A nanobody against a PepSY domain-containing protein from Halalkalibacter

The surface this nanobody covers on its target, a PepSY domain-containing protein from Halalkalibacter, consists of an exposed beta strand, the loop that follows it and part of a nearby helix. The structures described here and the effects on binding are all computed, and none has been checked by experiment.

Target sequence: MSIGIWLQNKKGPQNITPETALKKVKKAMQPTHHISGSWIHMVPETVTRQSIDYHVYRGGISTATDTGTVQYEFLVATNSGTIIELKPL

Starting nanobody: EVQLVESGGGLVQTGDSLRLSCAASGSISSLVYAAWFRQAPGKQRELVARVFSGGSTEYADFAKVRFTISRDTAKQTVYLQMSSLRPEDTAVYYCAVAFNDFLYWGQGTQVTVSS

A model of the two together, with the target as the first chain:
């Protein structure tokens, strides 16, 4: 029996859902931003930052300001909801 | 990309009806579903109703009798007709749309039902 087959059938820590991941990002931003919309790509990707590979969801947050709209793009770890990257577009 | 704008919320009395609208700007192709969720203060967000691209629907138990979800494909708009409103229906109502492996959410619209 190969280890790969056993690991596929006996799940370790599962990914949080894309919905839960988006909710965590919004909760982190809500104290300082007025959120007007959001999206998340439901298919995980692998990205490398500082020589470390992360499994992430990619998404976006639209915020309203006195002078218009600022849009952010984020990467959030699929295993925890930790924000890996959050940048204005 | 797609933005969702909810409208139609407000302050109403017990027993009143409201129709919520969710209009999508931008092109939607290969729709999977459109849905309404709600979140009351101190509670988890919960599904209210969902309509799939083929027209089938799914309702939460509390909504089955009193609420109707529908869509106007030409206008890219989804509606939630709410009747016999009760104070426990007070919540922010959110529109969500899933297509092309993306899930989009609007800002929400407040519904407040007074006694």
């Amino acid at each position: 029996m190969s280890i790969g087959i056993w690991l596929q059938n006996k799940k370790g820590p599962q990914n949080i859902t894309p919905e839960t991941a988006l909710k965590k990002v919004k909760k982190a931003m809500q104290p300082t931003h007025h959120i007007s919309g959001s999206w998340i790509h439901m298919v995980p990707e692998t990205v490398t930052r500082q020589s470390i590979d992360y499994h992430v969801y990619r998404g976006g947050i639209s915020t309203a300001t006195d002078t218009g709209t600022v849009q952010y793009e984020f990467l959030v770890a699929t295993n925890s909801g930790t924000i890996i990257e959050l940048k204005p577009l | 990309e797609v933005q969702l704008v909810e409208s139609g919320g407000g302050l109403v009395q017990t027993g009143d009806s409201l129709r919520l609208s969710c209009a999508a700007s931008g092109s939607i192709s290969s729709l999977v579903y459109a849905a309404w969720f709600r979140q009351a203060p101190g509670k988890q967000r919960e599904l209210v109703a969902r309509v799939f691209s083929g027209g089938s629907t799914e309702y939460a138990d509390f909504a089955k009798v009193r609420f109707t979800i529908s869509r106007d494909t030409a206008k890219q708009t989804v509606y939630l007709q709410m009747s016999s409103l009760r104070p426990e229906d007070t919540a922010v109502y959110y529109c969500a749309v899933a297509f092309n492996d993306f899930l989009y959410w609007g800002q929400g619209t407040q519904v407040t039902v007074s006694s």

Residues are numbered sequentially along each chain, without an antibody numbering scheme. The binder's CDR3 loop and the framework just after it lie along the target strand. Binder Asp101, Leu103 and Trp105 form backbone hydrogen bonds with target Met42, Ile40 and Ser38, respectively, much as neighboring strands do in a sheet. Binder Arg45 makes a salt bridge with target Glu19 but also sits near the like charge of target Lys26. Each mutant is built on the baseline, the best design so far, and compared with it.

The first mutant is L103F. Binder Leu103, in CDR3, rests its side chain against target Met42 while its backbone bonds to Ile40. Incorporating L103F is predicted to reduce affinity. The mutant has no dependable bound structure, so its contacts cannot be read. Phenylalanine is also hydrophobic, which suggests that shape is the problem: a rigid ring may fit poorly where leucine sits.

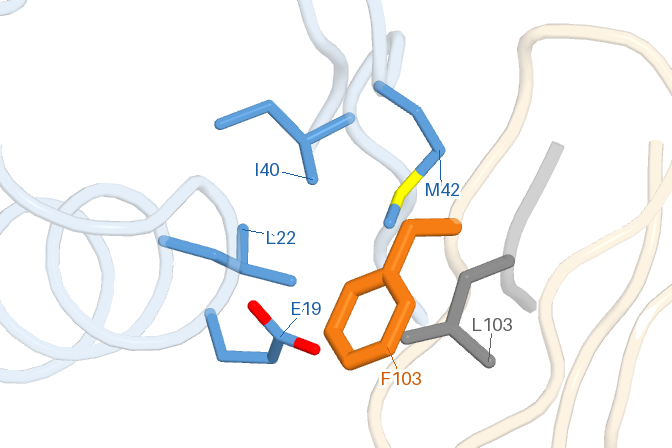
L103F near target Glu19, Leu22, Ile40 and Met42, with the old side chain gray, the new one orange and target residues blue. Each close-up shows one of several predicted models, with close polar atoms joined by dashes; the text goes by what most predictions agree on, which may be fewer bonds.

Next comes F102L+L103M, which changes the same leucine along with binder Phe102, whose ring lies against target Trp39 and His41. With F102L+L103M, the predicted affinity for the target falls. No reliable binding arrangement emerges. Losing an aromatic face could be responsible, as could exchanging branched leucine for flexible methionine.

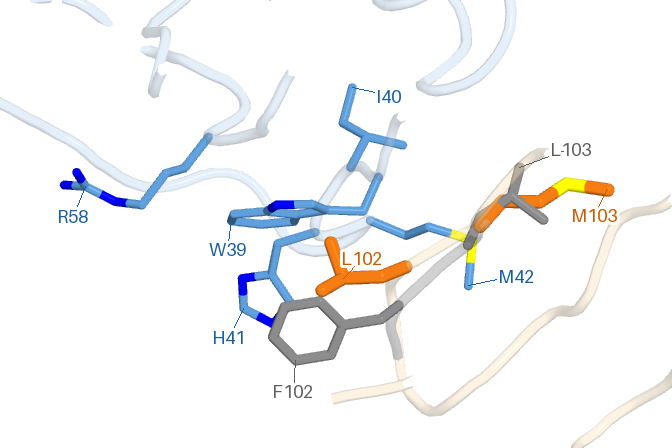
F102L+L103M laid onto the baseline's pose, near target Trp39, Ile40, His41 and Met42.

F102L alone tests the ring that meets target Trp39 and His41. Our model suggests that F102L hinders recognition of the target, and the binder's placement is again uncertain. Leucine probably offers too little flat surface to these aromatic partners. This replacement could by itself account for the preceding result.

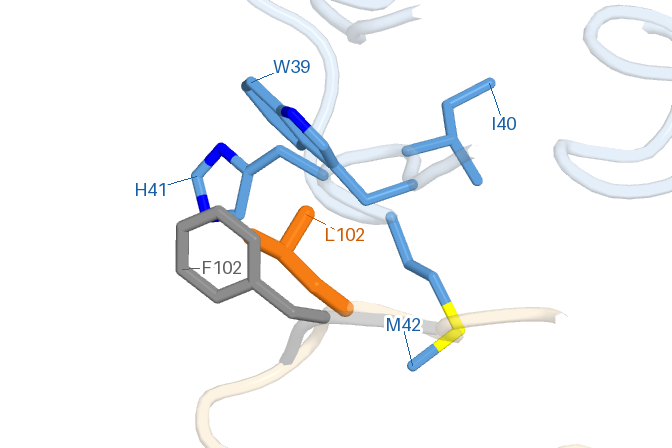
F102L laid onto the baseline's pose, beside target Trp39 and His41.

D101Q alters the CDR3 aspartate that bonds to the backbone of target Met42 and touches Val43. Should the binder carry D101Q, its affinity is expected to fall. The model cannot place this mutant with confidence. Glutamine could make the same backbone bond, so aspartate's short length or negative charge may help shape the loop.

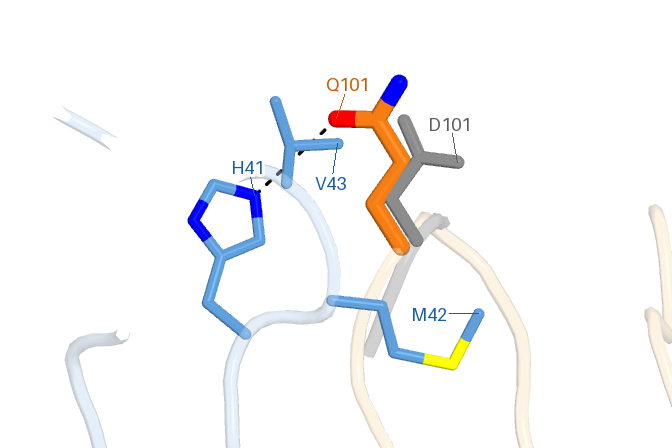
D101Q beside target His41, Met42 and Val43.

A98F+D101S changes that aspartate together with binder Ala98, a CDR3 residue that only grazes target Met42. There is reason to expect that A98F+D101S makes binding weaker. With no trustworthy complex to inspect, the cause stays open: the new ring may crowd the interface, or serine may be a poor substitute for aspartate.

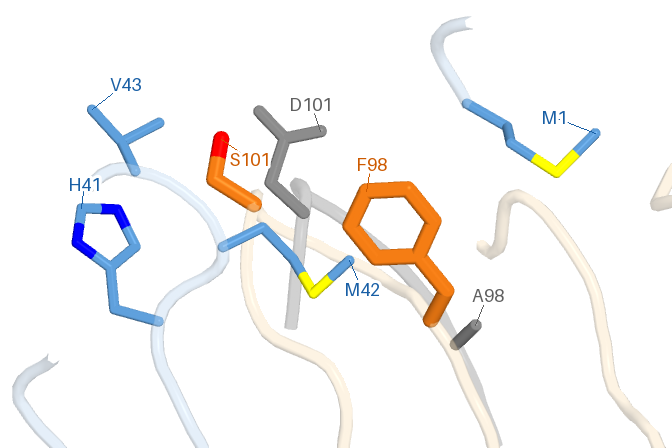
A98F+D101S near target His41, Met42 and Val43.

G54S+F102W pairs a replacement at binder Gly54, in CDR2 and without lasting target contact, with another at Phe102, the partner of target Trp39 and His41. For G54S+F102W, the predicted affinity improves, and this mutant becomes the baseline. Trp102 keeps both partners and also reaches target Ile40, while Ser54 stays off the target. The broader indole ring is the likelier cause, consistent with leucine's poor showing here, although neither replacement is tested alone.

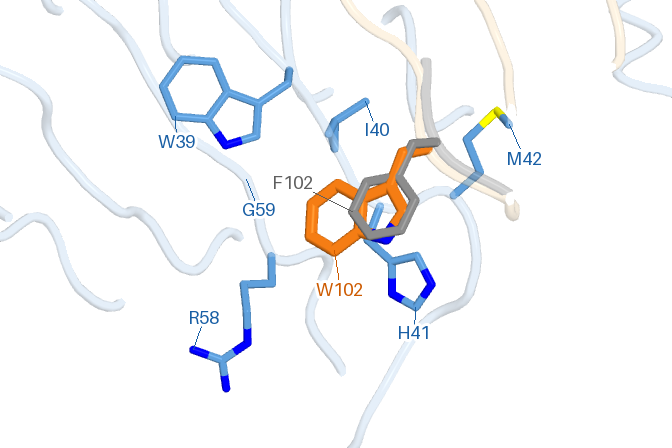
F102W among target Trp39, Ile40, His41 and Arg58.

S29F+F99S changes binder Ser29 in CDR1 and Phe99 in CDR3, neither of which holds a steady contact with the target. Incorporating S29F+F99S is predicted to boost affinity, and both replacements join the baseline. The new residues make no steady contact either, so the contacts do not explain the gain. An effect on loop conformation is possible, from either position.

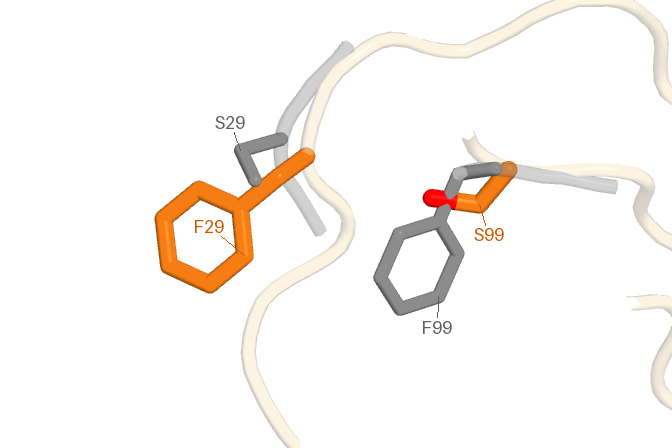
S29F+F99S, with no target residue close enough to be drawn.

A98M returns to the binder alanine at the edge of target Met42. With A98M, the modeled affinity rises sharply, and the replacement is carried forward. Met98 now packs against Met42, and binder Trp102 gains contact with target Arg58. A long, flexible, nonpolar side chain plausibly fills space that alanine leaves empty, and may help the loop settle. Because this is a single replacement, the gain can be assigned to it. The earlier phenylalanine here came with D101S, so it sets no clear size limit.

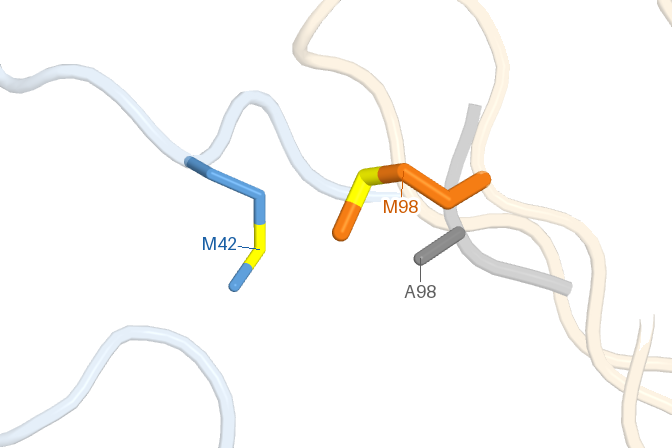
A98M beside target Met42.

S30N+Y33F changes two CDR1 residues of the binder that have no regular contact with the target. Our model suggests that S30N+Y33F has little effect on recognition, and the baseline is unchanged. Asn30 and Phe33 also stay clear of the target, which probably explains the indifference.

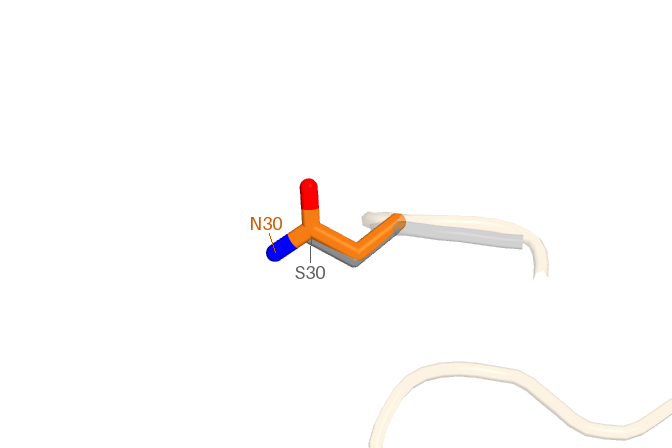
S30N from S30N+Y33F, with no target residue close enough to be drawn.

D101E+L103P replaces the binder residues whose backbones pair with target Met42 and Ile40. Should the binder carry D101E+L103P, its affinity is predicted to fall steeply. No convincing complex is found. Proline lacks the amide hydrogen that a strand donates to its neighbor, so it could break the pairing at Ile40. Glutamate keeps aspartate's charge but adds length, and may contribute as well.

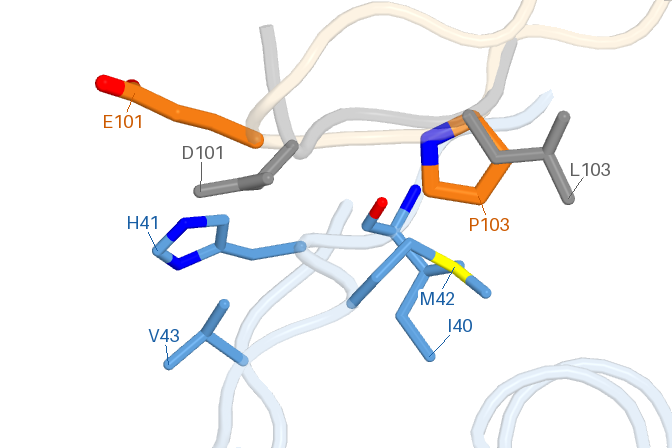
D101E+L103P laid onto the baseline's pose, along target Ile40, His41, Met42 and Val43.

L103T+Y104S changes the binder leucine that lies on target Met42 and the adjacent CDR3 tyrosine that lies on Trp39. There is reason to expect that L103T+Y104S makes binding much weaker. The mutant's position on the target is unresolved. Both new side chains are small and polar, and likely leave these hydrophobic partners poorly covered.

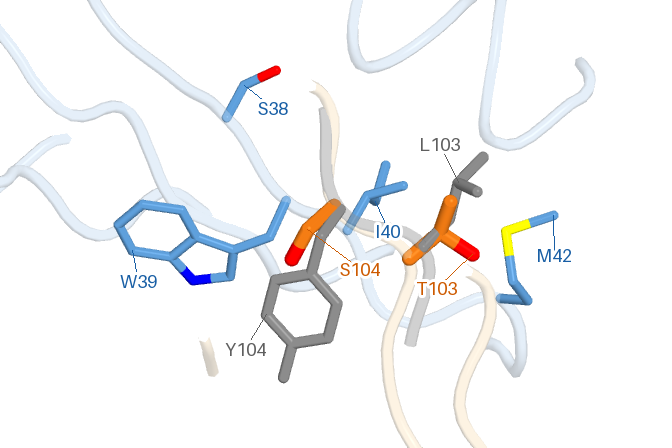
L103T+Y104S laid onto the baseline's pose, near target Trp39, Ile40 and Met42.

L103I+Y104R alters the same pair, binder Leu103 against target Met42 and Tyr104 against Trp39. For L103I+Y104R, the computed affinity worsens greatly, again without a reliable pose. Arginine can stack on tryptophan, but it brings a charge and more flexibility than tyrosine. Isoleucine branches closer to the backbone than leucine does. Either difference could spoil the fit.

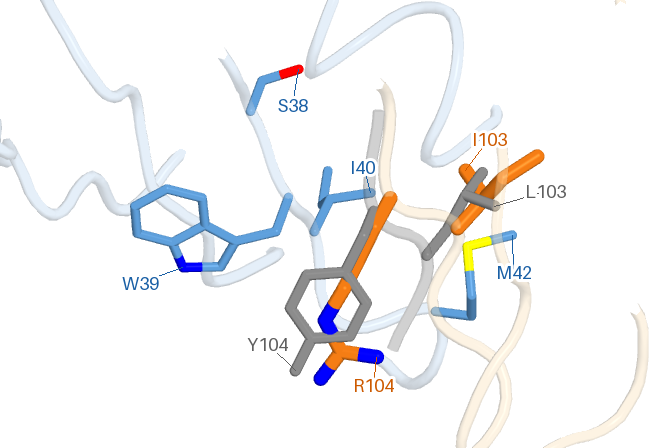
L103I+Y104R laid onto the baseline's pose, near target Trp39, Ile40 and Met42.

S99W+W102F changes binder Ser99, which makes no steady target contact, and Trp102, which touches target Trp39, Ile40, His41 and Arg58. Incorporating S99W+W102F is predicted to reduce affinity severely. The model gives no firm placement. Shrinking the ring at 102 probably gives up packing, while bulk at 99 may disturb the loop. Both ideas agree with the earlier gains, but this mutant cannot separate them.

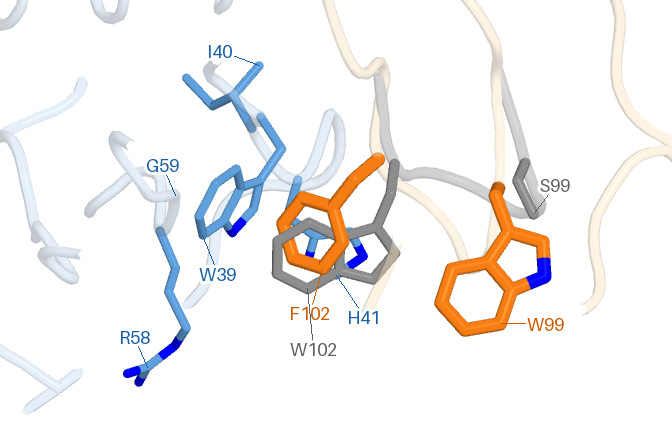
S99W+W102F laid onto the baseline's pose, near target Trp39, Ile40, His41 and Arg58.

L103I+Y104L puts aliphatic side chains at the binder positions facing target Met42 and Trp39. With L103I+Y104L, the expected affinity drops a long way, and the new contacts cannot be assigned. Hydrophobicity alone is evidently not enough. Trp39 may need an aromatic partner, though isoleucine at 103, shared with L103I+Y104R, could explain both losses.

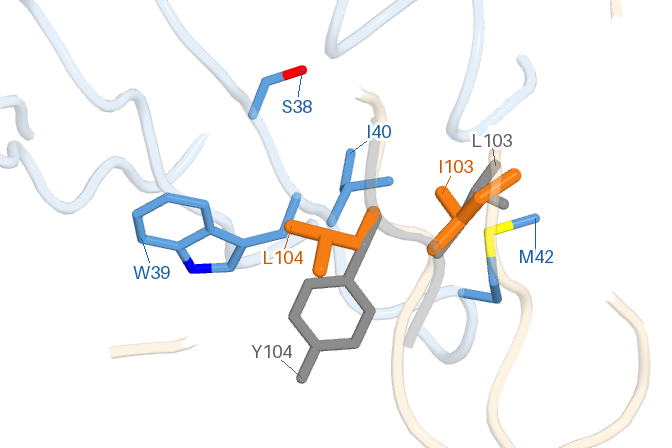
L103I+Y104L laid onto the baseline's pose, near target Trp39, Ile40 and Met42.

S30N now appears alone, at a CDR1 serine that does not engage the target. Our model suggests that S30N leaves recognition about the same, and it is not kept. Asn30 finds no steady partner. Read alongside S30N+Y33F, this implies that Y33F is also close to neutral.

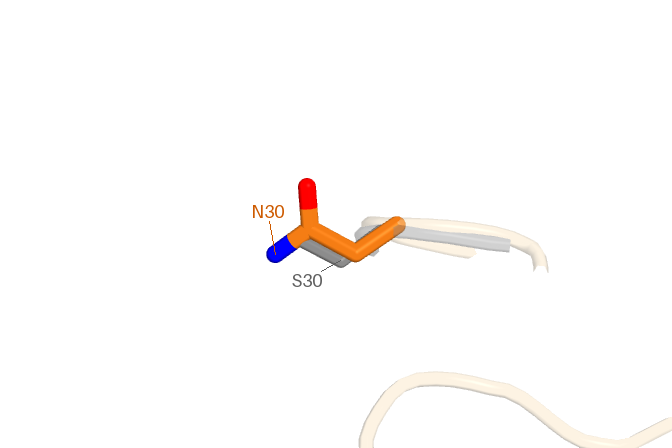
S30N, with no target residue close enough to be drawn.

Y104P changes only the binder tyrosine resting on target Trp39. Should the binder carry Y104P, its affinity is expected to fall heavily. No credible bound arrangement remains. Proline removes the aromatic ring and constrains the backbone between binder Leu103 and Trp105, both of which bond to the target strand, so packing and strand geometry may suffer together.

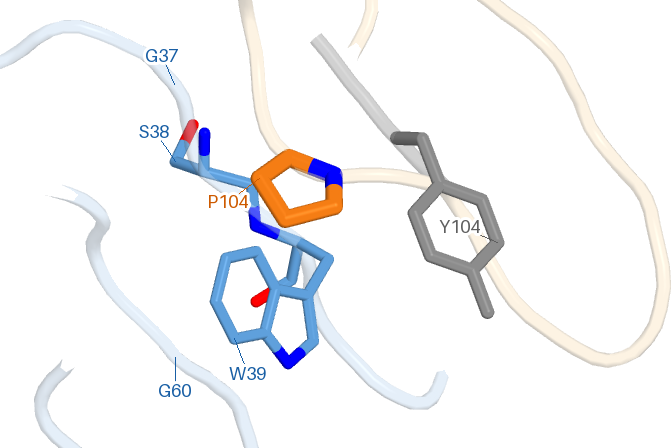
Y104P laid onto the baseline's pose, near target Gly37, Ser38 and Trp39.

A34V enlarges a CDR1 alanine of the binder that has no stable target contact. There is reason to expect that A34V makes binding neither stronger nor weaker, so the baseline stands. Val34 also makes no steady contact, and the nanobody seems to accommodate its extra bulk.

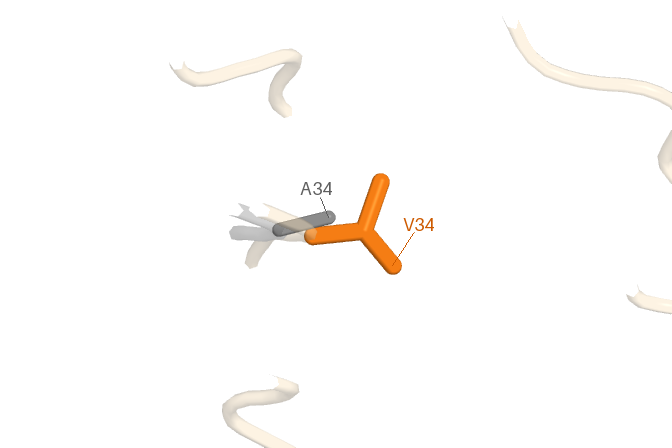
A34V, with no target residue close enough to be drawn.

The best design overall is S29F+G54S+A98M+F99S+F102W. It is predicted to bind far better than the starting nanobody, although its modeled interface is only moderately confident. In the framework, binder Gln3 now forms a hydrogen bond with target Ser62, and Gln107 still touches Ser36. Binder Arg45 remains near target Lys26, but its salt bridge with Glu19 is no longer seen.

Final nanobody: EVQLVESGGGLVQTGDSLRLSCAASGSIFSLVYAAWFRQAPGKQRELVARVFSSGSTEYADFAKVRFTISRDTAKQTVYLQMSSLRPEDTAVYYCAVMSNDWLYWGQGTQVTVSS

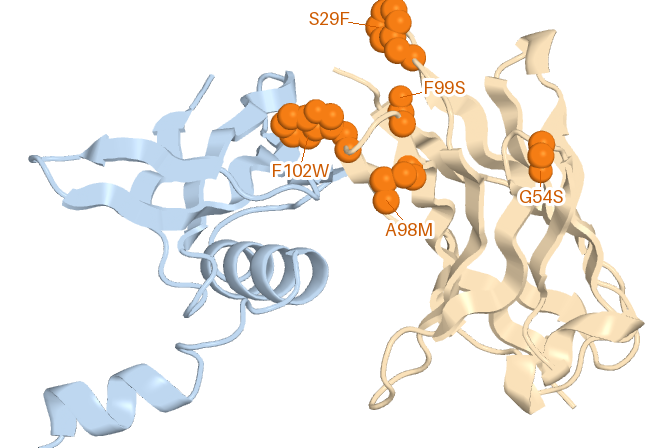
The whole final complex, with the target pale blue, the binder pale orange and side chains that differ from the start shown as orange spheres.

For this target, the predictions favor a binder that pairs its backbone with target Ser38, Ile40 and Met42, through positions 105, 103 and 101, and covers the neighboring side chains closely. Around target Met42, they favor flexible, nonpolar methionine at binder position 98, the clearest single gain, together with leucine at 103. Around target Trp39, they favor aromatic rings: tryptophan at 102, which also reaches Ile40, His41 and Arg58, and tyrosine at 104. Aspartate is preferred at 101, beside target Val43. Phe29, Ser54 and Ser99 belong to the favored binder, but their individual contributions are unknown, and the replacements tried at 30, 33 and 34 matter little.

The predictions argue against proline in the paired segment, a smaller or nonaromatic side chain at 102, and giving up Asp101, Leu103 or Tyr104. Many of those replacements come in pairs, so the case for preserving this segment is firmer than the case against any one substitute.